Target, the DUF3052 domain-containing protein from Actinomycetota: MSQKSAVKPLDFKDGQIVQEFLWDQDVDEALREAVAEQTGNELVDEDYADLVDGAIIWWREDDGEVDDLTDCLVDATQNFAGPGVVWVITPKSALPGHVSPFTIESAAQVAGLHATSSVVVAPDWAGIRVQTRDRA

Starting nanobody, numbered sequentially along the chain: QVQLVESGGALVQPGGSLRLSCAASGRTISDYRMRWYRQAPGKEREWVAYISRDGMYTLYEDSVKGRFTISRDDARNTVYLQMNSLKPEDTAVYYCAAVEVIKGRQYTYWGQGTQVTVSS

A model of the two together, with the target as the first chain:
Amino acid sequence: MSQKSAVKPLDFKDGQIVQEFLWDQDVDEALREAVAEQTGNELVDEDYADLVDGAIIWWREDDGEVDDLTDCLVDATQNFAGPGVVWVITPKSALPGHVSPFTIESAAQVAGLHATSSVVVAPDWAGIRVQTRDRA
Amino acid sequence: QVQLVESGGALVQPGGSLRLSCAASGRTISDYRMRWYRQAPGKEREWVAYISRDGMYTLYEDSVKGRFTISRDDARNTVYLQMNSLKPEDTAVYYCAAVEVIKGRQYTYWGQGTQVTVSS
Repeated sequence: MSQKSAVKPLDFKDGQIVQEFLWDQDVDEALREAVAEQTGNELVDEDYADLVDGAIIWWREDDGEVDDLTDCLVDATQNFAGPGVVWVITPKSALPGHVSPFTIESAAQVAGLHATSSVVVAPDWAGIRVQTRDRA
Repeated sequence: QVQLVESGGALVQPGGSLRLSCAASGRTISDYRMRWYRQAPGKEREWVAYISRDGMYTLYEDSVKGRFTISRDDARNTVYLQMNSLKPEDTAVYYCAAVEVIKGRQYTYWGQGTQVTVSS
């Protein structure tokens, strides 16, 4: 059921297990609900130890520097069952805590991943889609 | 590791005000997002307020919006919760929490709590 939250559907698929990193009280609950609806599964948290198909990372400037995001991306992808996608979700450019797409792309590159351009995914949040590479 | 000690809890009448303090030691609070939680007897702990590291962004649980204000004074290594227009349902143990992210992992550190009682 769509609502007036103006969230962008992320490109996860039915049946997938998606792991969520760095949840805090500022996240967009409608976006989280949309991911769970797309997959048919609740998001699993940082302590989930089995294989996953994808991940979302809530990332704010005060969560760390580019190297810290790189480490989070490595952690998020090391348990992927196969090729997969991470969405890195940061406050929009006009809001406190925004992290530039350049920084996120740099972290993804160091982690051996491929990032796309930034898109608005929720009223206060922008997302960058990061995927595993065919050949690193 | 950061150590947190809350103070300022008291017995107060409905409509009254209190200011809670959360004094930090061991580490400066400038590295942390800071939060207040509360737990009433027989209930789950619930989030109350949040302030970003630089203090520029605050959030409040709906039932306290307009009545409670979180602030930080990094020079005094202290976080505050100003509570106005107190109601009996605000009765709880109030906990301060500090959150940091290290290498992509989130860590939360808790104080021991301070009791707030709102009753006639």

All structures and effects described here come from computed predictions, and none is measured.

## Trial 1: positions 33 and 53

The nanobody mutations Arg33→Asp in CDR1 and Arg53→Lys in CDR2 are together predicted to impair binding severely. In the starting design, Arg33 forms salt bridges with target Asp24, Asp62 and Asp63, although it also lies near the like charge of target Arg60. Binder Arg53 rests against target Asp62 and makes backbone hydrogen bonds with it.

The variant has no reliable predicted pose, so its contacts are unknown. An aspartate facing this acidic cluster would probably turn attraction into repulsion, but the trial does not separate the two mutations. The starting design remains the current lead.

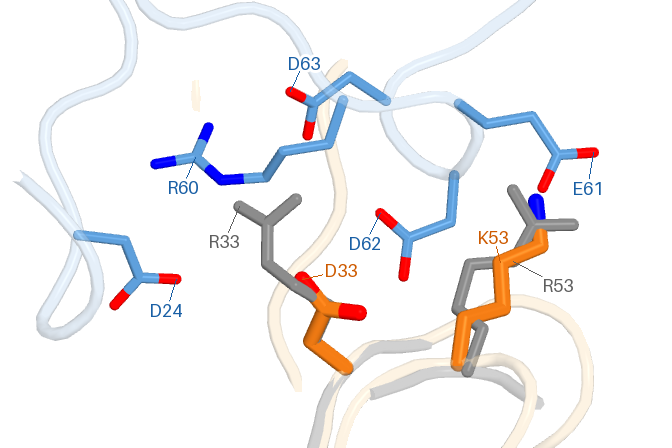
Arg33→Asp and Arg53→Lys overlaid on the starting pose, with old side chains in gray, new ones in orange, and target Asp24, Arg60, Glu61, Asp62 and Asp63 in blue. Each close-up shows one of several predicted models, with close polar atoms joined by dashes; the description keeps to bonds found in a majority of the models.

## Trial 2: positions 50 and 103

With Tyr50→Ile in CDR2 and Lys103→Gly in CDR3, computed binding goes up sharply. Tyr50 only grazes target Asp24 and Asp26, whereas Ile50 packs against target Gln25. Lys103 has marginal contact with target Asp68, Asp71 and Asp75, and Gly103 stays at the fringe of the latter two. Elsewhere, the binder's framework residue Trp47 gains a hydrogen bond to target Gln25, and binder Tyr57 settles against target Asp26.

The smaller side chains may let the nanobody sit closer to this target loop, and the lysine has no salt bridge to lose. The gain belongs to the pair, and both mutations are carried forward in the current lead.

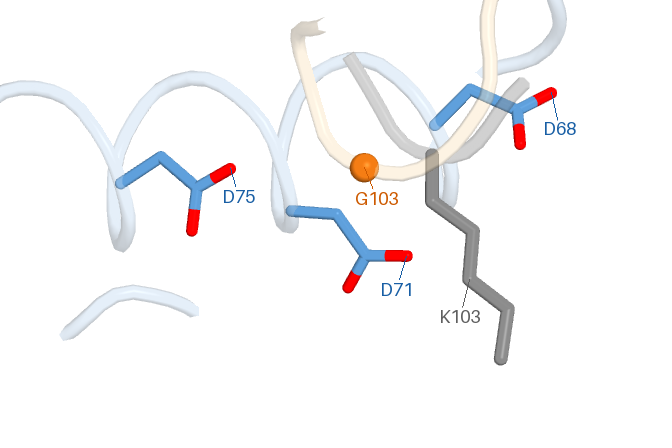
Lys103→Gly, shown with target Asp68, Asp71 and Asp75.

## Trial 3: position 106

Gln106→Glu in CDR3 is predicted to be very harmful. The glutamine lies against target Leu22 and hydrogen-bonds to the backbone of target Trp23. Glutamate keeps the Leu22 contact and makes a backbone hydrogen bond to target Glu46, but it loses the Trp23 bond and brings a negative charge close to target Asp24. Binder Tyr57 also loses its packing with target Asp26.

Because glutamine and glutamate are nearly identical in shape, charge repulsion is a plausible cause. The mutation is not kept.

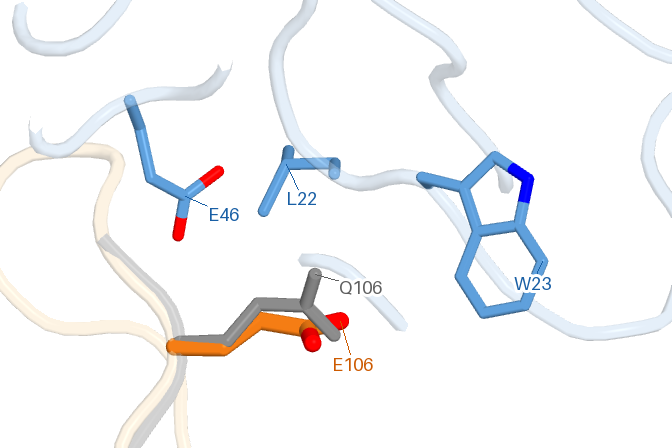
Gln106→Glu, shown with target Leu22, Trp23 and Glu46.

## Trial 4: positions 59 and 103

Combining Leu59→Gly in CDR2 with Gly103→Ser in CDR3 is predicted to diminish binding greatly. In the current lead, Leu59 covers target Gln25 and Asp26, while Gly103 scarcely reaches target Asp71 and Asp75. The variant cannot be placed on the target with confidence.

Removing the leucine side chain would take away packing on the Gln25 loop, and serine could restrict a CDR3 conformation that glycine allows. Either could contribute, and neither mutation is retained.

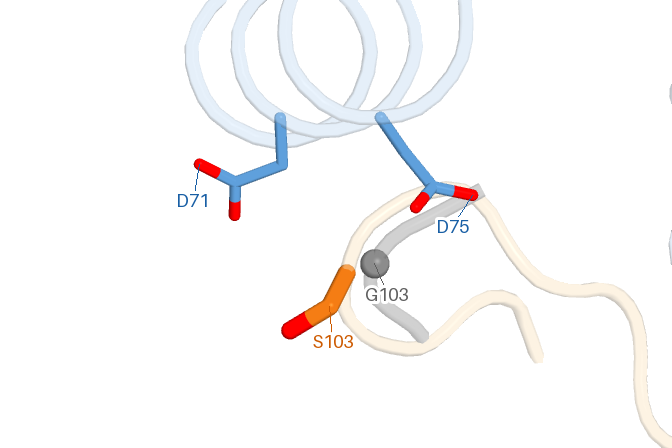
Gly103→Ser beside target Asp71 and Asp75.

## Trial 5: position 106

Gln106→Arg is predicted to be harmless, leaving binding about level with that of the current lead. Arginine preserves the packing on target Leu22 and the hydrogen bond to the backbone of target Trp23, and it adds a bond to the Leu22 backbone. However, it approaches the positive charge of target Arg60, and binder Arg53 loses its hydrogen bond to the backbone of target Asp62. These gains and losses may cancel. The current lead keeps Gln106.

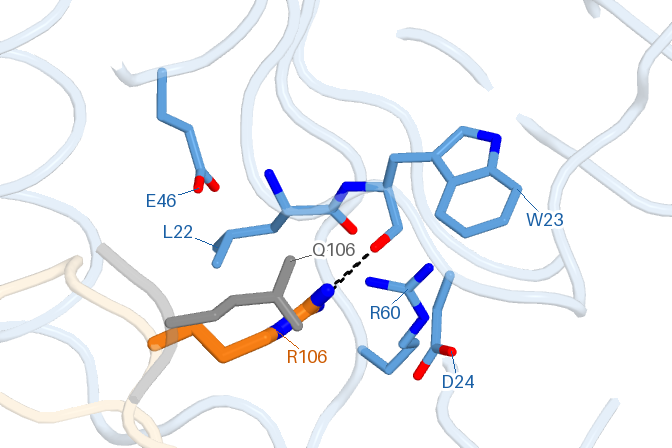
Gln106→Arg among target Leu22, Trp23, Asp24, Glu46 and Arg60.

## Trial 6: positions 33 and 50

When Arg33→Leu is paired with Ile50→Leu, computed binding goes down steeply. No dependable pose emerges for the variant. Leucine at position 33 cannot replace the arginine's salt bridges to target Asp24, Asp62 and Asp63, and it would present a nonpolar group to carboxylates that need water or polar partners.

The mutation at position 50 is chemically milder, though moving the branch point could disturb packing on target Gln25. Their shares of the loss are unresolved, and both are discarded.

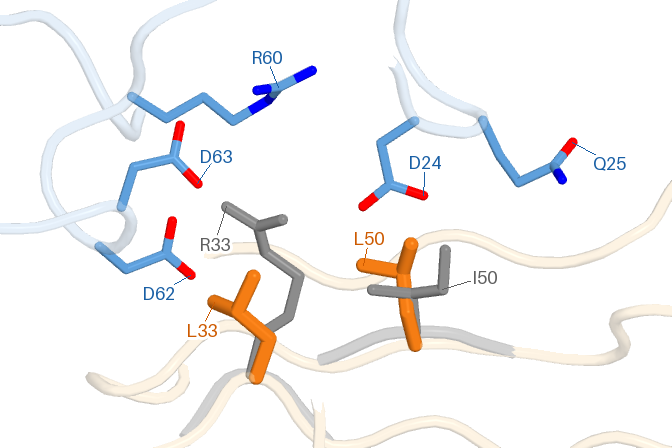
Arg33→Leu and Ile50→Leu overlaid on the current lead's pose, with target Asp24, Gln25, Arg60, Asp62 and Asp63.

## Trial 7: position 106

On its own, Gln106→Val is predicted to impair binding severely. Valine's side chain cannot make the glutamine's hydrogen bond to the backbone of target Trp23, and its short, branched shape may fit poorly beside target Leu22 or alter the CDR3 loop. The variant lacks a trustworthy pose, so no new contacts are available to test these ideas. The current lead is unchanged.

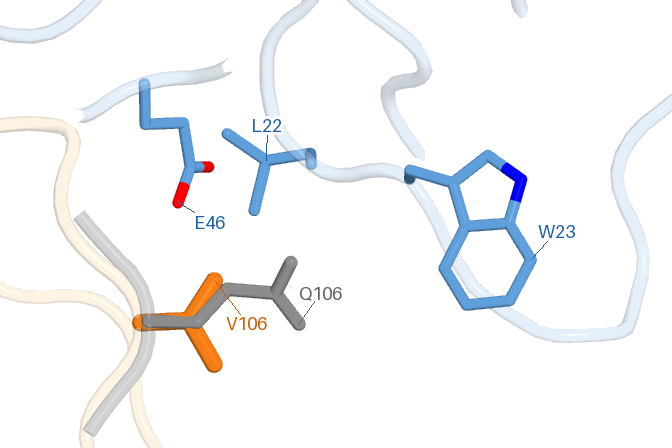
Gln106→Val, shown with target Leu22, Trp23 and Glu46.

## Trial 8: positions 33 and 103

Arg33→Tyr together with Gly103→Arg is predicted to be strongly harmful. The placement of this variant is uncertain. Tyrosine can donate a hydrogen bond, but it lacks the charge with which Arg33 engages target Asp24, Asp62 and Asp63.

An arginine at position 103 might seem suited to the nearby target Asp71 and Asp75, yet it does not rescue the variant, and its bulk may add a cost of its own. Neither mutation is carried forward.

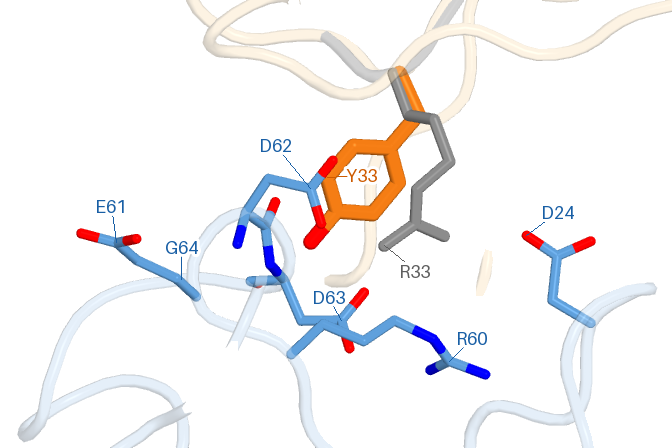
Arg33→Tyr overlaid on the current lead's pose, with target Asp24 and the stretch from Arg60 to Gly64.

## Trial 9: positions 33 and 104

Arg33→Asn and the CDR3 mutation Gly104→Asp are jointly predicted to diminish binding by a wide margin. Again, the complex is not modelled reliably. Asparagine is neutral and much shorter than arginine, so it cannot sustain the salt bridges at position 33.

Gly104 lightly brushes target Phe21, Leu22, Glu46, Cys72 and Asp75, a mix of nonpolar and acidic residues that would probably disfavor an aspartate. Both mutations are possible causes, and both are dropped.

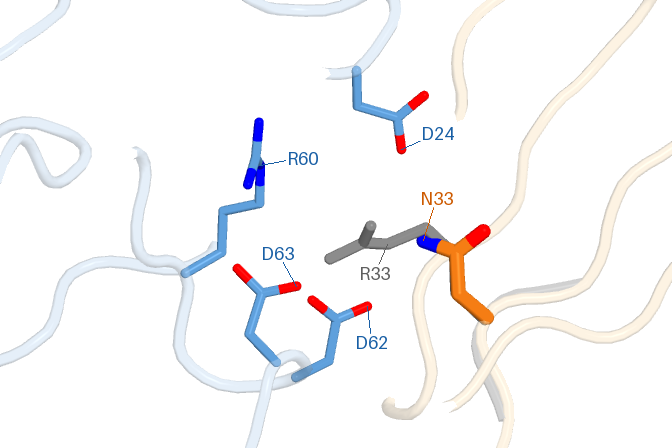
Arg33→Asn overlaid on the current lead's pose, with target Asp24, Arg60, Asp62 and Asp63.

## Trial 10: positions 54 and 57

Two CDR2 mutations, Asp54→Ser and Tyr57→Leu, leave computed binding essentially unchanged. Asp54 sits near the like charge of target Glu61, and serine removes that pairing without forming a stable contact of its own. Tyr57 packs against target Asp26 and Pro96, whereas leucine only skims Asp26.

Relief of repulsion may offset the reduced packing, or both effects may simply be small. The current lead retains Asp54 and Tyr57.

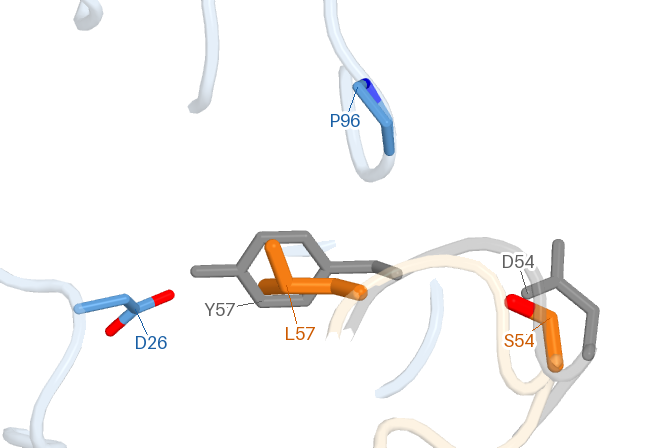
Tyr57→Leu and Asp54→Ser, shown with target Asp26 and Pro96.

## Trial 11: position 33

With Arg33→His as the only mutation, computed binding goes down sharply. The variant has no well-defined pose. Histidine is shorter than arginine and mostly uncharged at neutral pH, so it is unlikely to bridge target Asp24, Asp62 and Asp63.

This trial isolates position 33, and it agrees with the paired variants carrying aspartate, leucine, tyrosine or asparagine there. The acidic cluster appears to need a long, positively charged partner, and Arg33 stays.

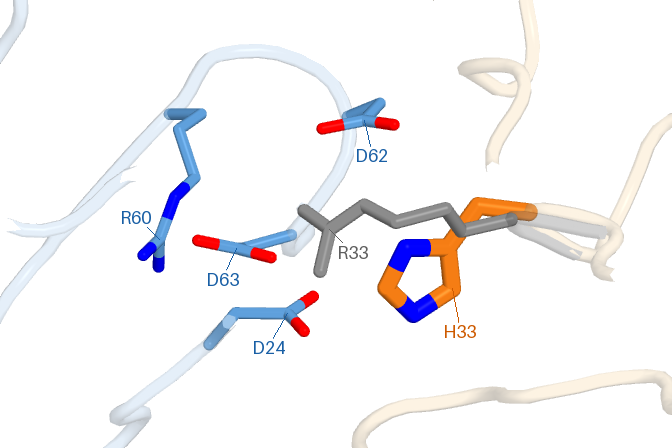
Arg33→His overlaid on the current lead's pose, with target Asp24, Arg60, Asp62 and Asp63.

## Trial 12: positions 56 and 106

Met56→Asp in CDR2 combined with Gln106→Ser is predicted to be harmless, with no clear gain. Position 56 is peripheral: methionine makes only glancing contact with target Pro96, as aspartate does with Pro96 and Gly97. Ser106 gives up the hydrogen bond to target Trp23 and has just faint contact with target Leu22 and Glu46. Binder Tyr57 no longer packs against target Asp26.

Unless Asp56 compensates in a way the contacts do not show, the Trp23 bond is dispensable. The losses with glutamate and valine at position 106 may therefore reflect charge and shape more than that missing bond. The current lead stands.

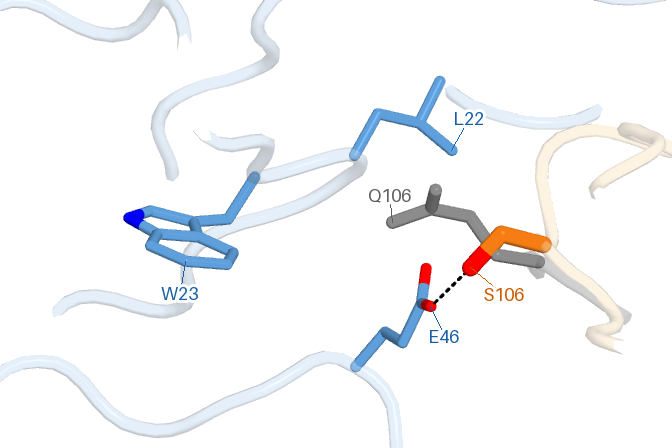
Gln106→Ser, shown with target Leu22, Trp23 and Glu46.

## Trial 13: positions 53 and 103

Arg53→Lys and Gly103→Lys, the latter restoring the starting residue, are together predicted to impair binding. Lys53 reproduces the arginine's packing and backbone hydrogen bonds with target Asp62. Lys103 leans on target Asp71 without forming a salt bridge, and binder Ile50 loses its packing against target Gln25.

A long side chain at position 103 may shift the nanobody away from the Gln25 loop, which would fit trial 2, although a cost from Lys53 cannot be excluded. Neither mutation is kept.

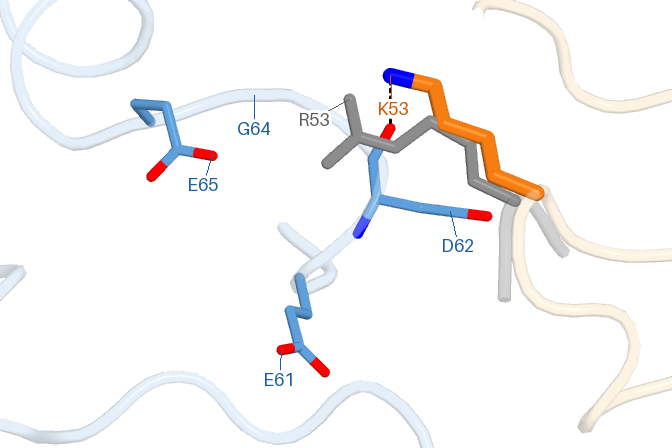
Arg53→Lys beside target Glu61, Asp62, Gly64 and Glu65.

## Trial 14: position 57

Tyr57→Phe is predicted to improve binding. The mutation removes only the hydroxyl group, and the ring still lies against target Asp26 while its packing on target Pro96 disappears. The contacts do not explain the gain. One possibility is that the hydroxyl sheds water on binding without finding a good partner in return. Phe57 joins Ile50 and Gly103 in the current lead.

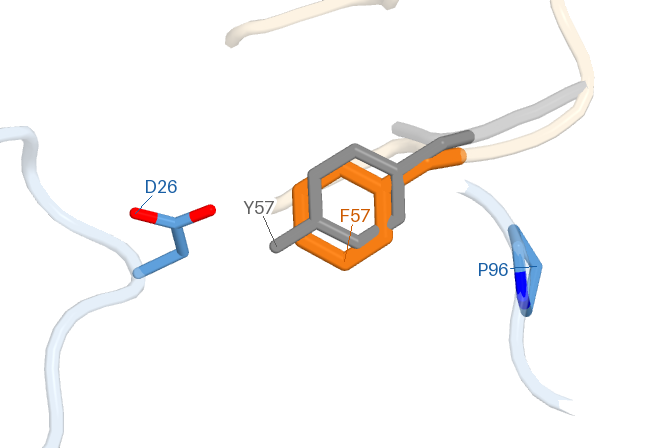
Tyr57→Phe, shown with target Asp26 and Pro96.

## Trial 15: positions 104 and 105

The adjacent CDR3 mutations Gly104→Leu and Arg105→Tyr are predicted to boost binding. In the current lead, Gly104 has only slight contact with target Leu22, Glu46, Asp68 and Cys72. Leucine reaches the target's strand residues Phe21 and Ile57 and its helix residues Cys72, Asp75 and Ala76. At position 105, a salt bridge with target Asp47 gives way to a tyrosine that packs against target Glu46 and hydrogen-bonds to its backbone.

Covering a largely nonpolar patch, together with the new tyrosine contacts, probably outweighs the lost salt bridge. Neither mutation is tested alone, and both are carried forward.

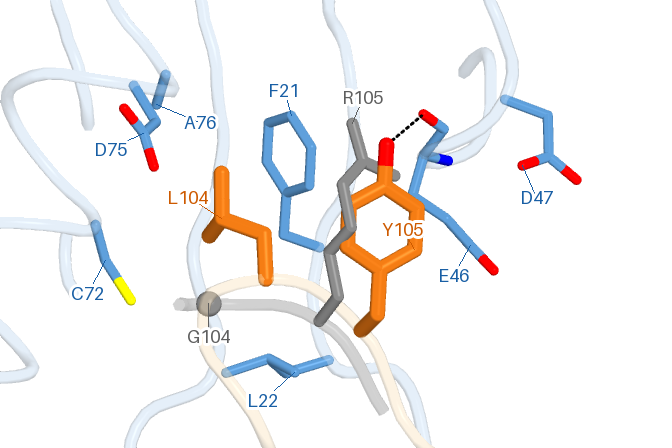
Gly104→Leu and Arg105→Tyr among target Phe21, Leu22, Glu46, Asp47, Cys72, Asp75 and Ala76.

## The overall lead and what the predictions favor

The best design of the series is the trial 15 variant, which carries Tyr50→Ile, Tyr57→Phe, Lys103→Gly, Gly104→Leu and Arg105→Tyr. Its computed binding is far better than that of the starting design, and its interface is modelled with confidence.

Final nanobody: QVQLVESGGALVQPGGSLRLSCAASGRTISDYRMRWYRQAPGKEREWVAIISRDGMFTLYEDSVKGRFTISRDDARNTVYLQMNSLKPEDTAVYYCAAVEVIGLYQYTYWGQGTQVTVSS

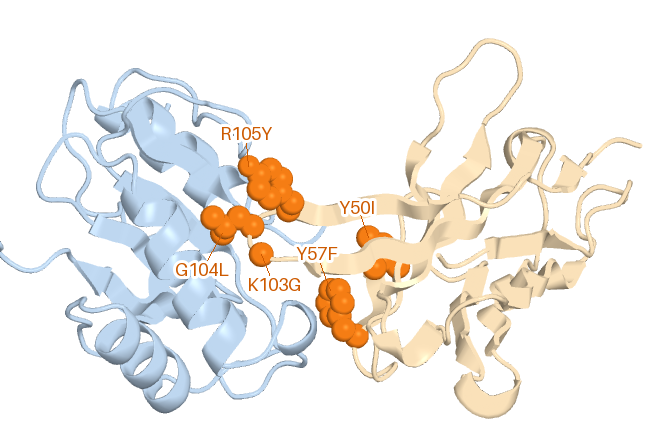
The whole final complex, with the target in pale blue, the nanobody in pale orange and the side chains that differ from the start as orange spheres.

The predictions favor positive charge placed where it can form salt bridges with the target's acidic loops. Binder Arg33 is the clearest requirement: it engages target Asp24, Asp62 and Asp63, and every variant lacking it fares far worse. Binder Arg35, never varied here, also pairs with target Asp24, while binder Arg53 holds target Asp62 through packing and backbone hydrogen bonds.

Around these charges, the favored side chains are nonpolar or aromatic. Binder Trp47, Ile50, Phe57 and Leu59 cover target Gln25 and Asp26. In CDR3, the preferred combination is a small Gly103, Leu104 on the patch around target Phe21 and Ile57, and Tyr105 against target Glu46, although the evidence for each comes from paired mutations. Binder position 106 accepts polar side chains that are neutral or positive, and positions 54 and 56 appear tolerant in the pairs tested.

The predictions argue against replacing Arg33 and against glutamate or valine at position 106. With less certainty, because other mutations accompany them, they also disfavor removing the Leu59 side chain, enlarging Gly103 and placing an acidic residue at position 104.